# A helical minibinder against a putative acetyltransferase

The starting design is a 94-residue helical minibinder that rests three helices and a loop against its target, a putative acetyltransferase from Alphaproteobacteria.

Target sequence: MTFRQARATDHARLFDIWHAAVVATHHFLSEADLAEIAGVVKDQYLPNADFSVFADASDRPLGFMGCTDNNIDALFIDPAAHGQGIGKQFIAKMKELFDTVTVQVNEQQPQAHAFYKACGFVDVRRDPLDDAGRPFPIIHMAWRKAS

Starting design: MEELFEEIREMIENARSRGMRRARELLLRMFDEFERDFREALRRGGEGFEEAFERLRRFYLSMLAFLLLYLEERQFPRAQYVFGRMAERVMEES

The binder's third helix lies along a largely hydrophobic target surface that includes Trp18, Ile37, Tyr45 and Phe51. Its second helix meets target Gln44 and Asn48, the preceding loop reaches target Thr68, and its fourth helix covers target Phe28 and Phe136.

All structures and effects on binding here come from computation, not experiment. Each trial mutates the parent sequence, the best design so far, and is compared with it.

## Serine 17 to histidine

Binder Ser17 hydrogen-bonds to target Asp73. What does histidine do in this loop position?

Predicted affinity is about the same, and the parent sequence stays. His17 touches Asp73 without the hydrogen bond, while binder Arg22 gains one to target Asn48, which may compensate.

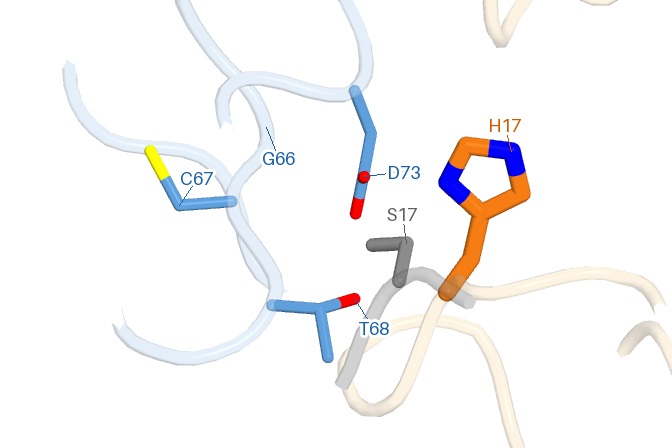
Serine 17 to histidine, with the old side chain gray, the new one orange, and target residues including Thr68 and Asp73 blue. Here and below, any dashes link polar atoms that lie close in one sampled model; the text counts only contacts that most of the models share.

## Arginine 57 to lysine

Arg57, in the binder's third helix, forms a salt bridge with target Glu36. How does lysine compare?

The two come out level in the prediction. Lys57 keeps the charge but has no lasting target contact, suggesting that the bridge contributes little.

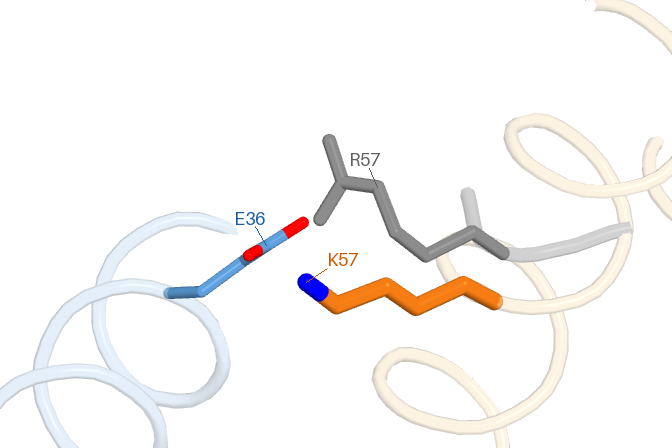
Arginine 57 to lysine, beside target Glu36.

## Leucine 69 to phenylalanine

Further along that helix, Leu69 nestles against target Tyr45, Phe51 and Phe64. What happens with phenylalanine?

Predicted binding hardly changes. The ring reaches target Trp18, Val41 and Leu46 but leaves Phe64, and other binder residues lose aromatic contacts, so gains and losses may cancel.

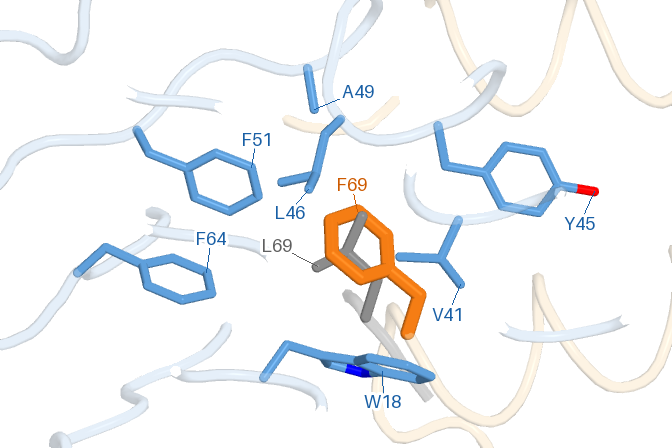
Leucine 69 to phenylalanine, among target Trp18, Tyr45, Phe51 and Phe64.

## Alanine 65 to tyrosine

Ala65, also in the third helix, sits against target Val40 and Tyr45. How does tyrosine fare there?

The variant is predicted to bind more weakly. It cannot be placed reliably on the target, plausibly because the ring overfills a space suited to a methyl group.

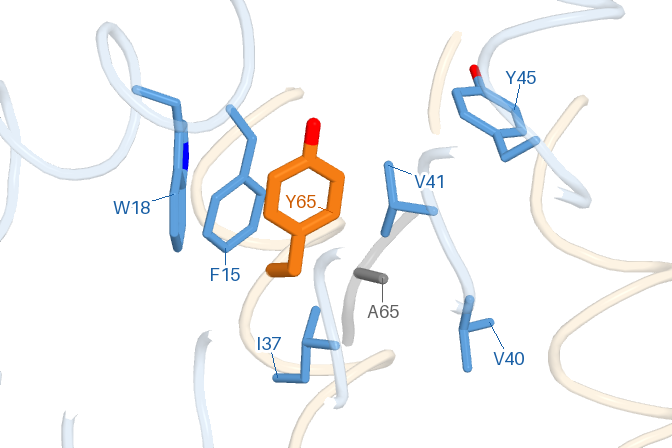
Alanine 65 to tyrosine, near target Ile37, Val40 and Tyr45.

## Alanine 65 to methionine and arginine 74 to asparagine

Binder Ala65 faces target Val40 and Tyr45, while Arg74, in the fourth helix, touches target Asn106 and Ile138. What if they become methionine and asparagine?

Predicted affinity decreases, and the binder's position becomes uncertain. Crowding at position 65 would fit the tyrosine result, although Asn74 may also contribute.

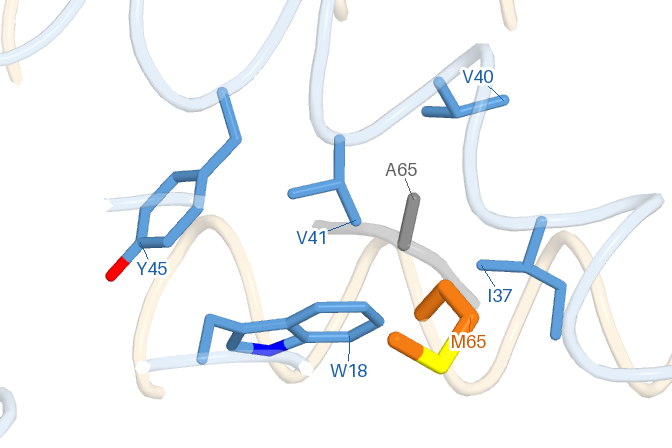
Alanine 65 to methionine, near target Val40 and Tyr45.

## Methionine 20 to glutamine and leucine 71 to glycine

In the binder's loops, Met20 has no persistent target contact and Leu71 only grazes target Asp73. What follows from glutamine and glycine, respectively?

The pair brings a large predicted gain, and this variant becomes the parent sequence. Gln20 hydrogen-bonds to the backbone of target Asp50, Gly71 brushes target Asp73 and Ala74, and binder Leu61 picks up target Asp33. The amide may anchor its loop while glycine eases the turn between helices, but neither mutation is tested alone.

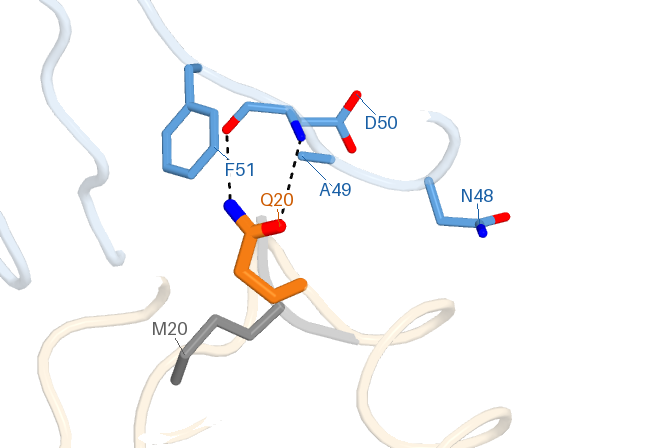
Methionine 20 to glutamine, beside target Asn48, Ala49, Asp50 and Phe51.

## Leucine 69 to methionine and glutamate 73 to isoleucine

Binder Leu69 now fills a pocket of target Trp18, Val41, Tyr45, Leu46, Phe51 and Phe64, and Glu73 in the fourth helix hydrogen-bonds to target His26. How do methionine and isoleucine compare?

This variant is predicted to bind far worse. Met69 loses Tyr45, Ile73 merely skims target Gln109, and binder Arg18 loses its backbone hydrogen bond to target Thr68. Poorer pocket packing and lost polar bonding could both matter.

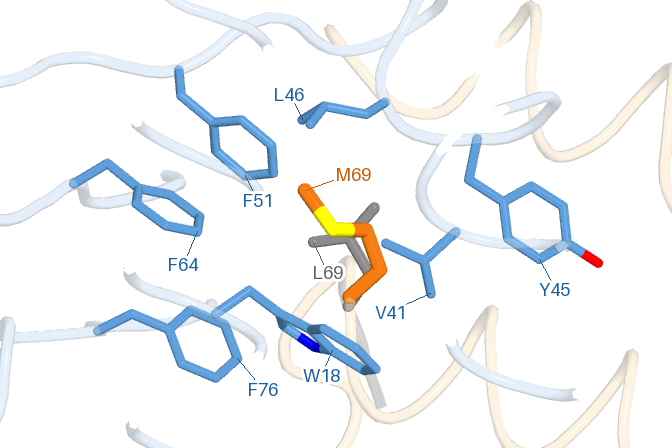
Leucine 69 to methionine, among target Trp18, Val41, Tyr45 and Phe51.

## Arginine 57 to isoleucine and tyrosine 81 to methionine

Binder Arg57 pairs with target Glu36, and Tyr81, in the fourth helix, leans on target Arg134. What do isoleucine and methionine do in their places?

The result is a predicted loss. Ile57 gives up the salt bridge, while Met81 still meets Arg134. Lysine drops the same bridge without penalty, so the contacts alone do not explain this.

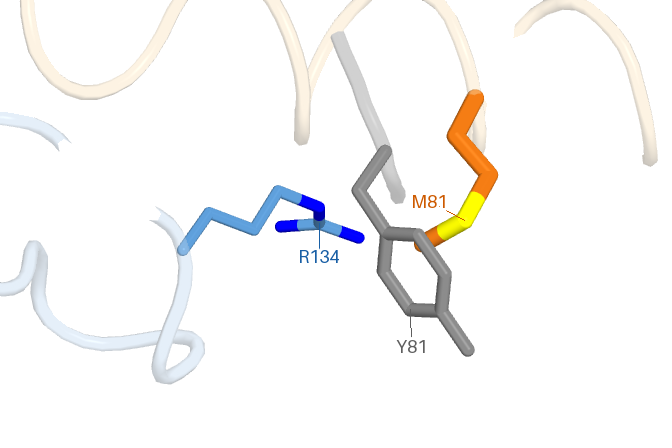
Tyrosine 81 to methionine, beside target Arg134.

## Leucine 64 to tryptophan and leucine 68 to tyrosine

Both third-helix leucines touch target Ile37, and Leu68 also meets target Trp18 and His26. What is the effect of tryptophan at 64 and tyrosine at 68?

The variant comes out behind in the prediction. Both rings reach target Trp18, Val22 and His26, and Tyr68 hydrogen-bonds to target Thr25. However, binder Ala65 loses target Val40 and Tyr45, and binder Leu69 loses target Val41. The added bulk may lever the helix out of its seat.

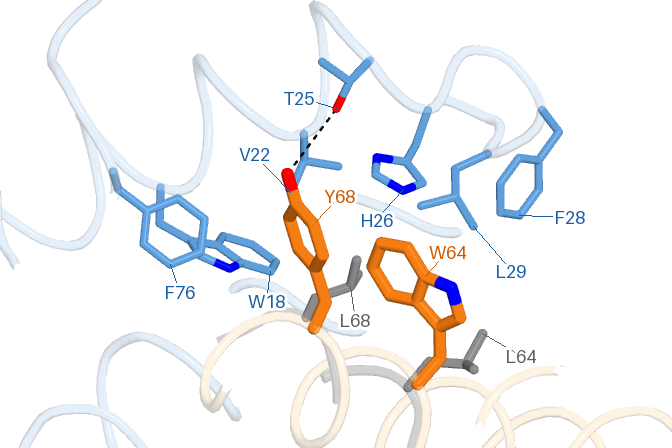
Leucine 64 to tryptophan and leucine 68 to tyrosine, near target Trp18, Thr25 and His26.

## Phenylalanine 76 to isoleucine

Phe76, in the binder's fourth helix, rests on target Phe28. What does isoleucine change?

The design is predicted to bind more tightly, and the mutation is carried forward. Ile76 only grazes Phe28, while binder Tyr70 gains contact with target Ala49. A smaller side chain may let the binder settle differently, though the contacts offer no clear explanation.

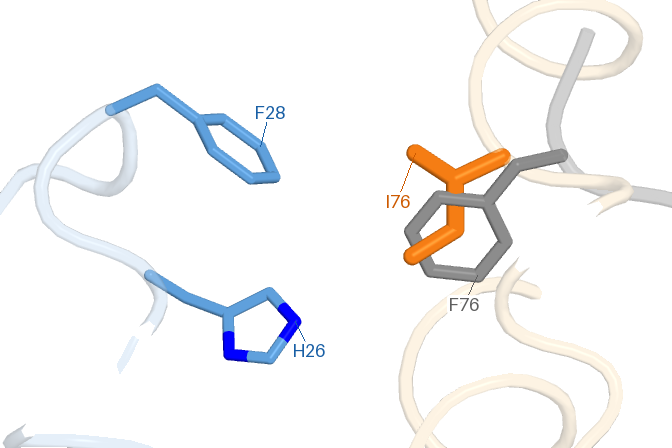
Phenylalanine 76 to isoleucine, beside target His26 and Phe28.

## Leucine 61 to isoleucine and alanine 65 to arginine

In the third helix, Leu61 touches target Asp33, Glu36 and Ile37, and Ala65 touches target Ile37, Val40 and Tyr45. How do isoleucine and arginine fare?

Predicted affinity decreases sharply, and no dependable bound arrangement emerges. A long, charged residue at 65 probably suits this snug hydrophobic site poorly, but Ile61 may share responsibility.

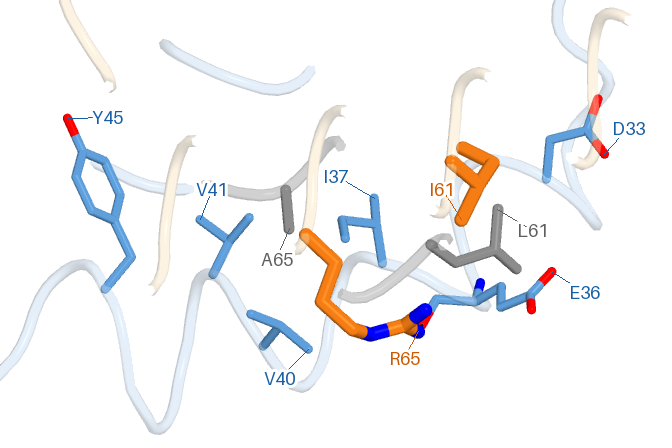
Leucine 61 to isoleucine and alanine 65 to arginine, near target Glu36, Ile37 and Tyr45.

## Tyrosine 70 to methionine

Tyr70 ends the third helix, touching target Tyr45, Ala49 and Phe51 and hydrogen-bonding to the Tyr45 backbone. What happens with methionine?

It comes out ahead in the prediction and joins the parent sequence. Met70 touches those residues only lightly, while binder Arg22 gains a hydrogen bond to the backbone of target Pro47. A slimmer, flexible nonpolar chain may let the second helix sit better.

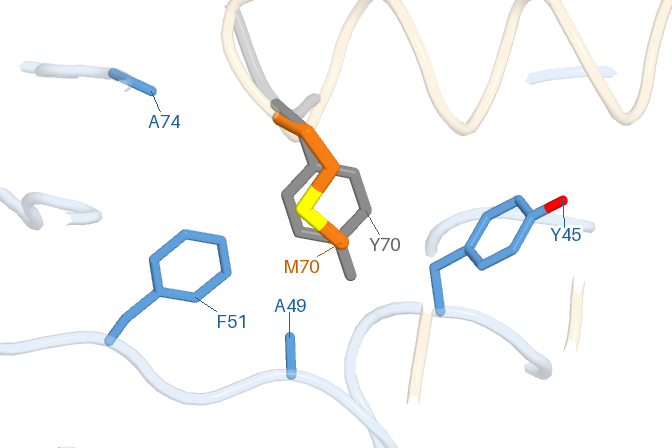
Tyrosine 70 to methionine, among target Tyr45, Ala49, Phe51 and Ala74.

## Arginine 57 to glutamate and glutamate 73 to aspartate

Binder Arg57 still pairs with target Glu36, and binder Glu73 now just brushes target His26. What comes of glutamate at 57 with aspartate at 73?

Predicted affinity holds roughly steady, and neither mutation is kept. Glu57 sits near the like charge of target Asp33, while binder Asp73 hydrogen-bonds to His26. These effects may offset each other or both be small.

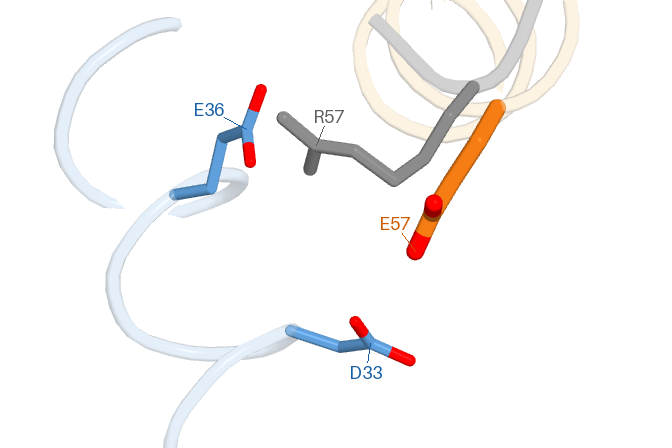
Arginine 57 to glutamate, near target Asp33 and Glu36.

## Glutamine 75 to isoleucine

Gln75, in the fourth helix, hydrogen-bonds to target Asp131. How does nonpolar isoleucine compare?

The prediction is essentially a tie. Ile75 has no regular target partner, and neighboring contacts shift both ways, so the hydrogen bond appears dispensable.

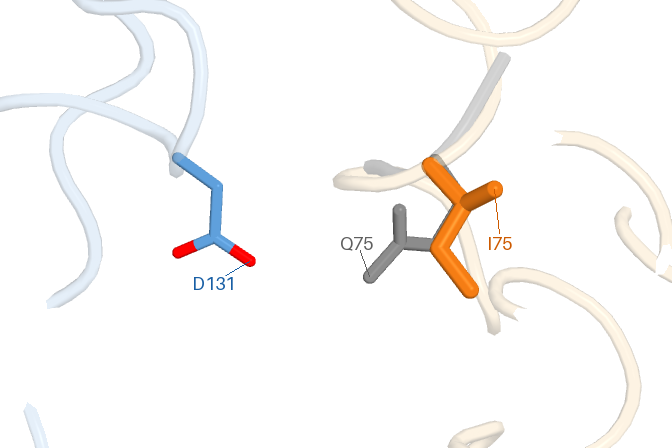
Glutamine 75 to isoleucine, beside target Asp131.

## Arginine 16 to glycine and arginine 18 to glycine

Both binder loop arginines make backbone hydrogen bonds to target Thr68, and Arg16 also touches target Gln104. What if both become glycine?

The variant is predicted to bind about as well. Gly16 makes only glancing contact, but Gly18 keeps its bond, which evidently needs no side chain. Binder Ser17 gains a hydrogen bond to target Asp73, perhaps compensating.

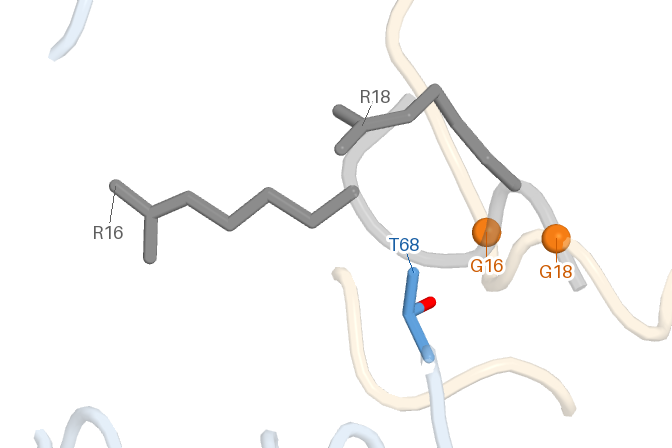
Arginine 16 to glycine and arginine 18 to glycine near target Thr68, with the old binder overlaid on the new pose.

## Methionine 70 to lysine

Binder Met70 lightly touches target Tyr45, Ala49, Phe51, Asp73 and Ala74. What does lysine do here?

A large predicted loss follows. Lys70 grazes only Asp73 and Ala74, and binder Gly19 and Arg22 lose hydrogen bonds to target Thr68 and Pro47. A charge beside this mostly nonpolar patch is probably costly and may unsettle the surrounding interface.

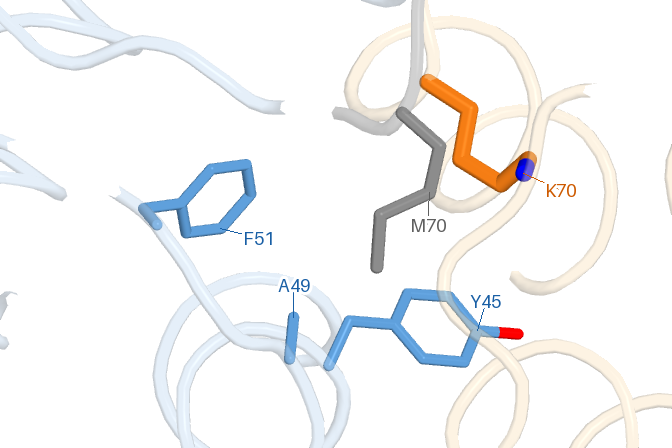
Methionine 70 to lysine, near target Tyr45, Ala49 and Phe51.

## Tyrosine 81 to asparagine

Binder Tyr81 lies against target Arg134. How does asparagine fare?

Predicted binding is much the same, so tyrosine stays. Asn81 loses that contact and binder Leu68 leaves target Trp18, but binder Arg74 gains a salt bridge with target Asp127, possibly balancing them.

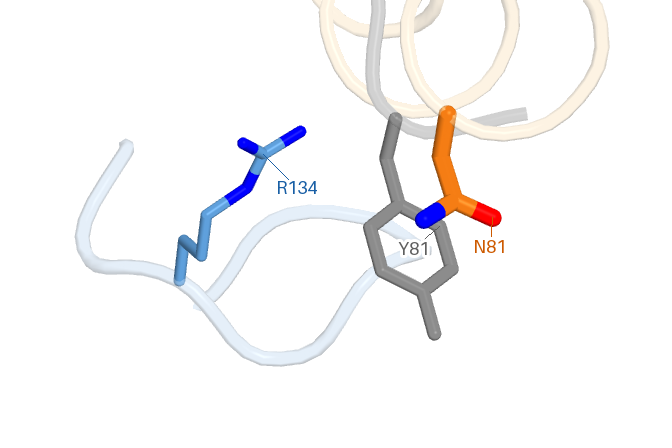
Tyrosine 81 to asparagine, beside target Arg134.

## What this target wants

The best design combines methionine 20 to glutamine, leucine 71 to glycine, phenylalanine 76 to isoleucine and tyrosine 70 to methionine. Its interface is modelled with confidence, and it is predicted to bind far more tightly than the start.

Final design: MEELFEEIREMIENARSRGQRRARELLLRMFDEFERDFREALRRGGEGFEEAFERLRRFYLSMLAFLLLMGEERQIPRAQYVFGRMAERVMEES

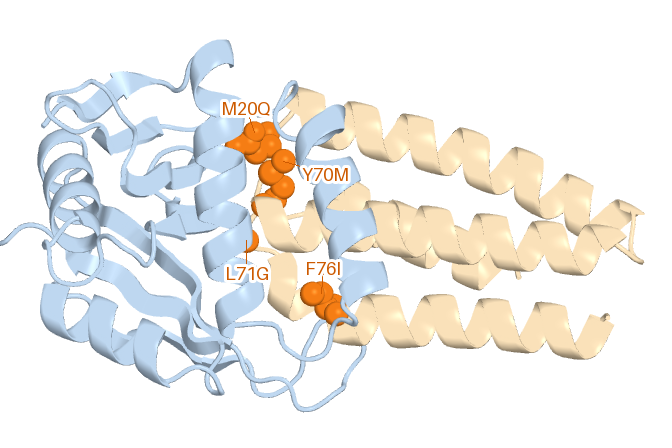
The final complex, with the target pale blue, the binder pale orange and the mutated side chains as orange spheres.

The predictions favor a closely seated third helix, with leucines at 61, 64, 68 and 69 and a small alanine at 65 covering target Trp18, Ile37 and Tyr45. Phenylalanine is tolerated at 69. Around this core, they favor methionine at 70, isoleucine at 76, and glutamine at 20 together with glycine at 71. Backbone hydrogen bonds involving target Thr68, Pro47 and Asp50 appear to steady the edge, while binder positions 17, 57, 75 and 81 accept some substitutions.

They disfavor bulk at binder position 65, large aromatics at 64 and 68 together, and a positive charge at 70. The pairings of Met69 with Ile73 and of Ile57 with Met81 also bring predicted losses. Across these models, how the whole binder sits seems to matter more than how much any one side chain touches.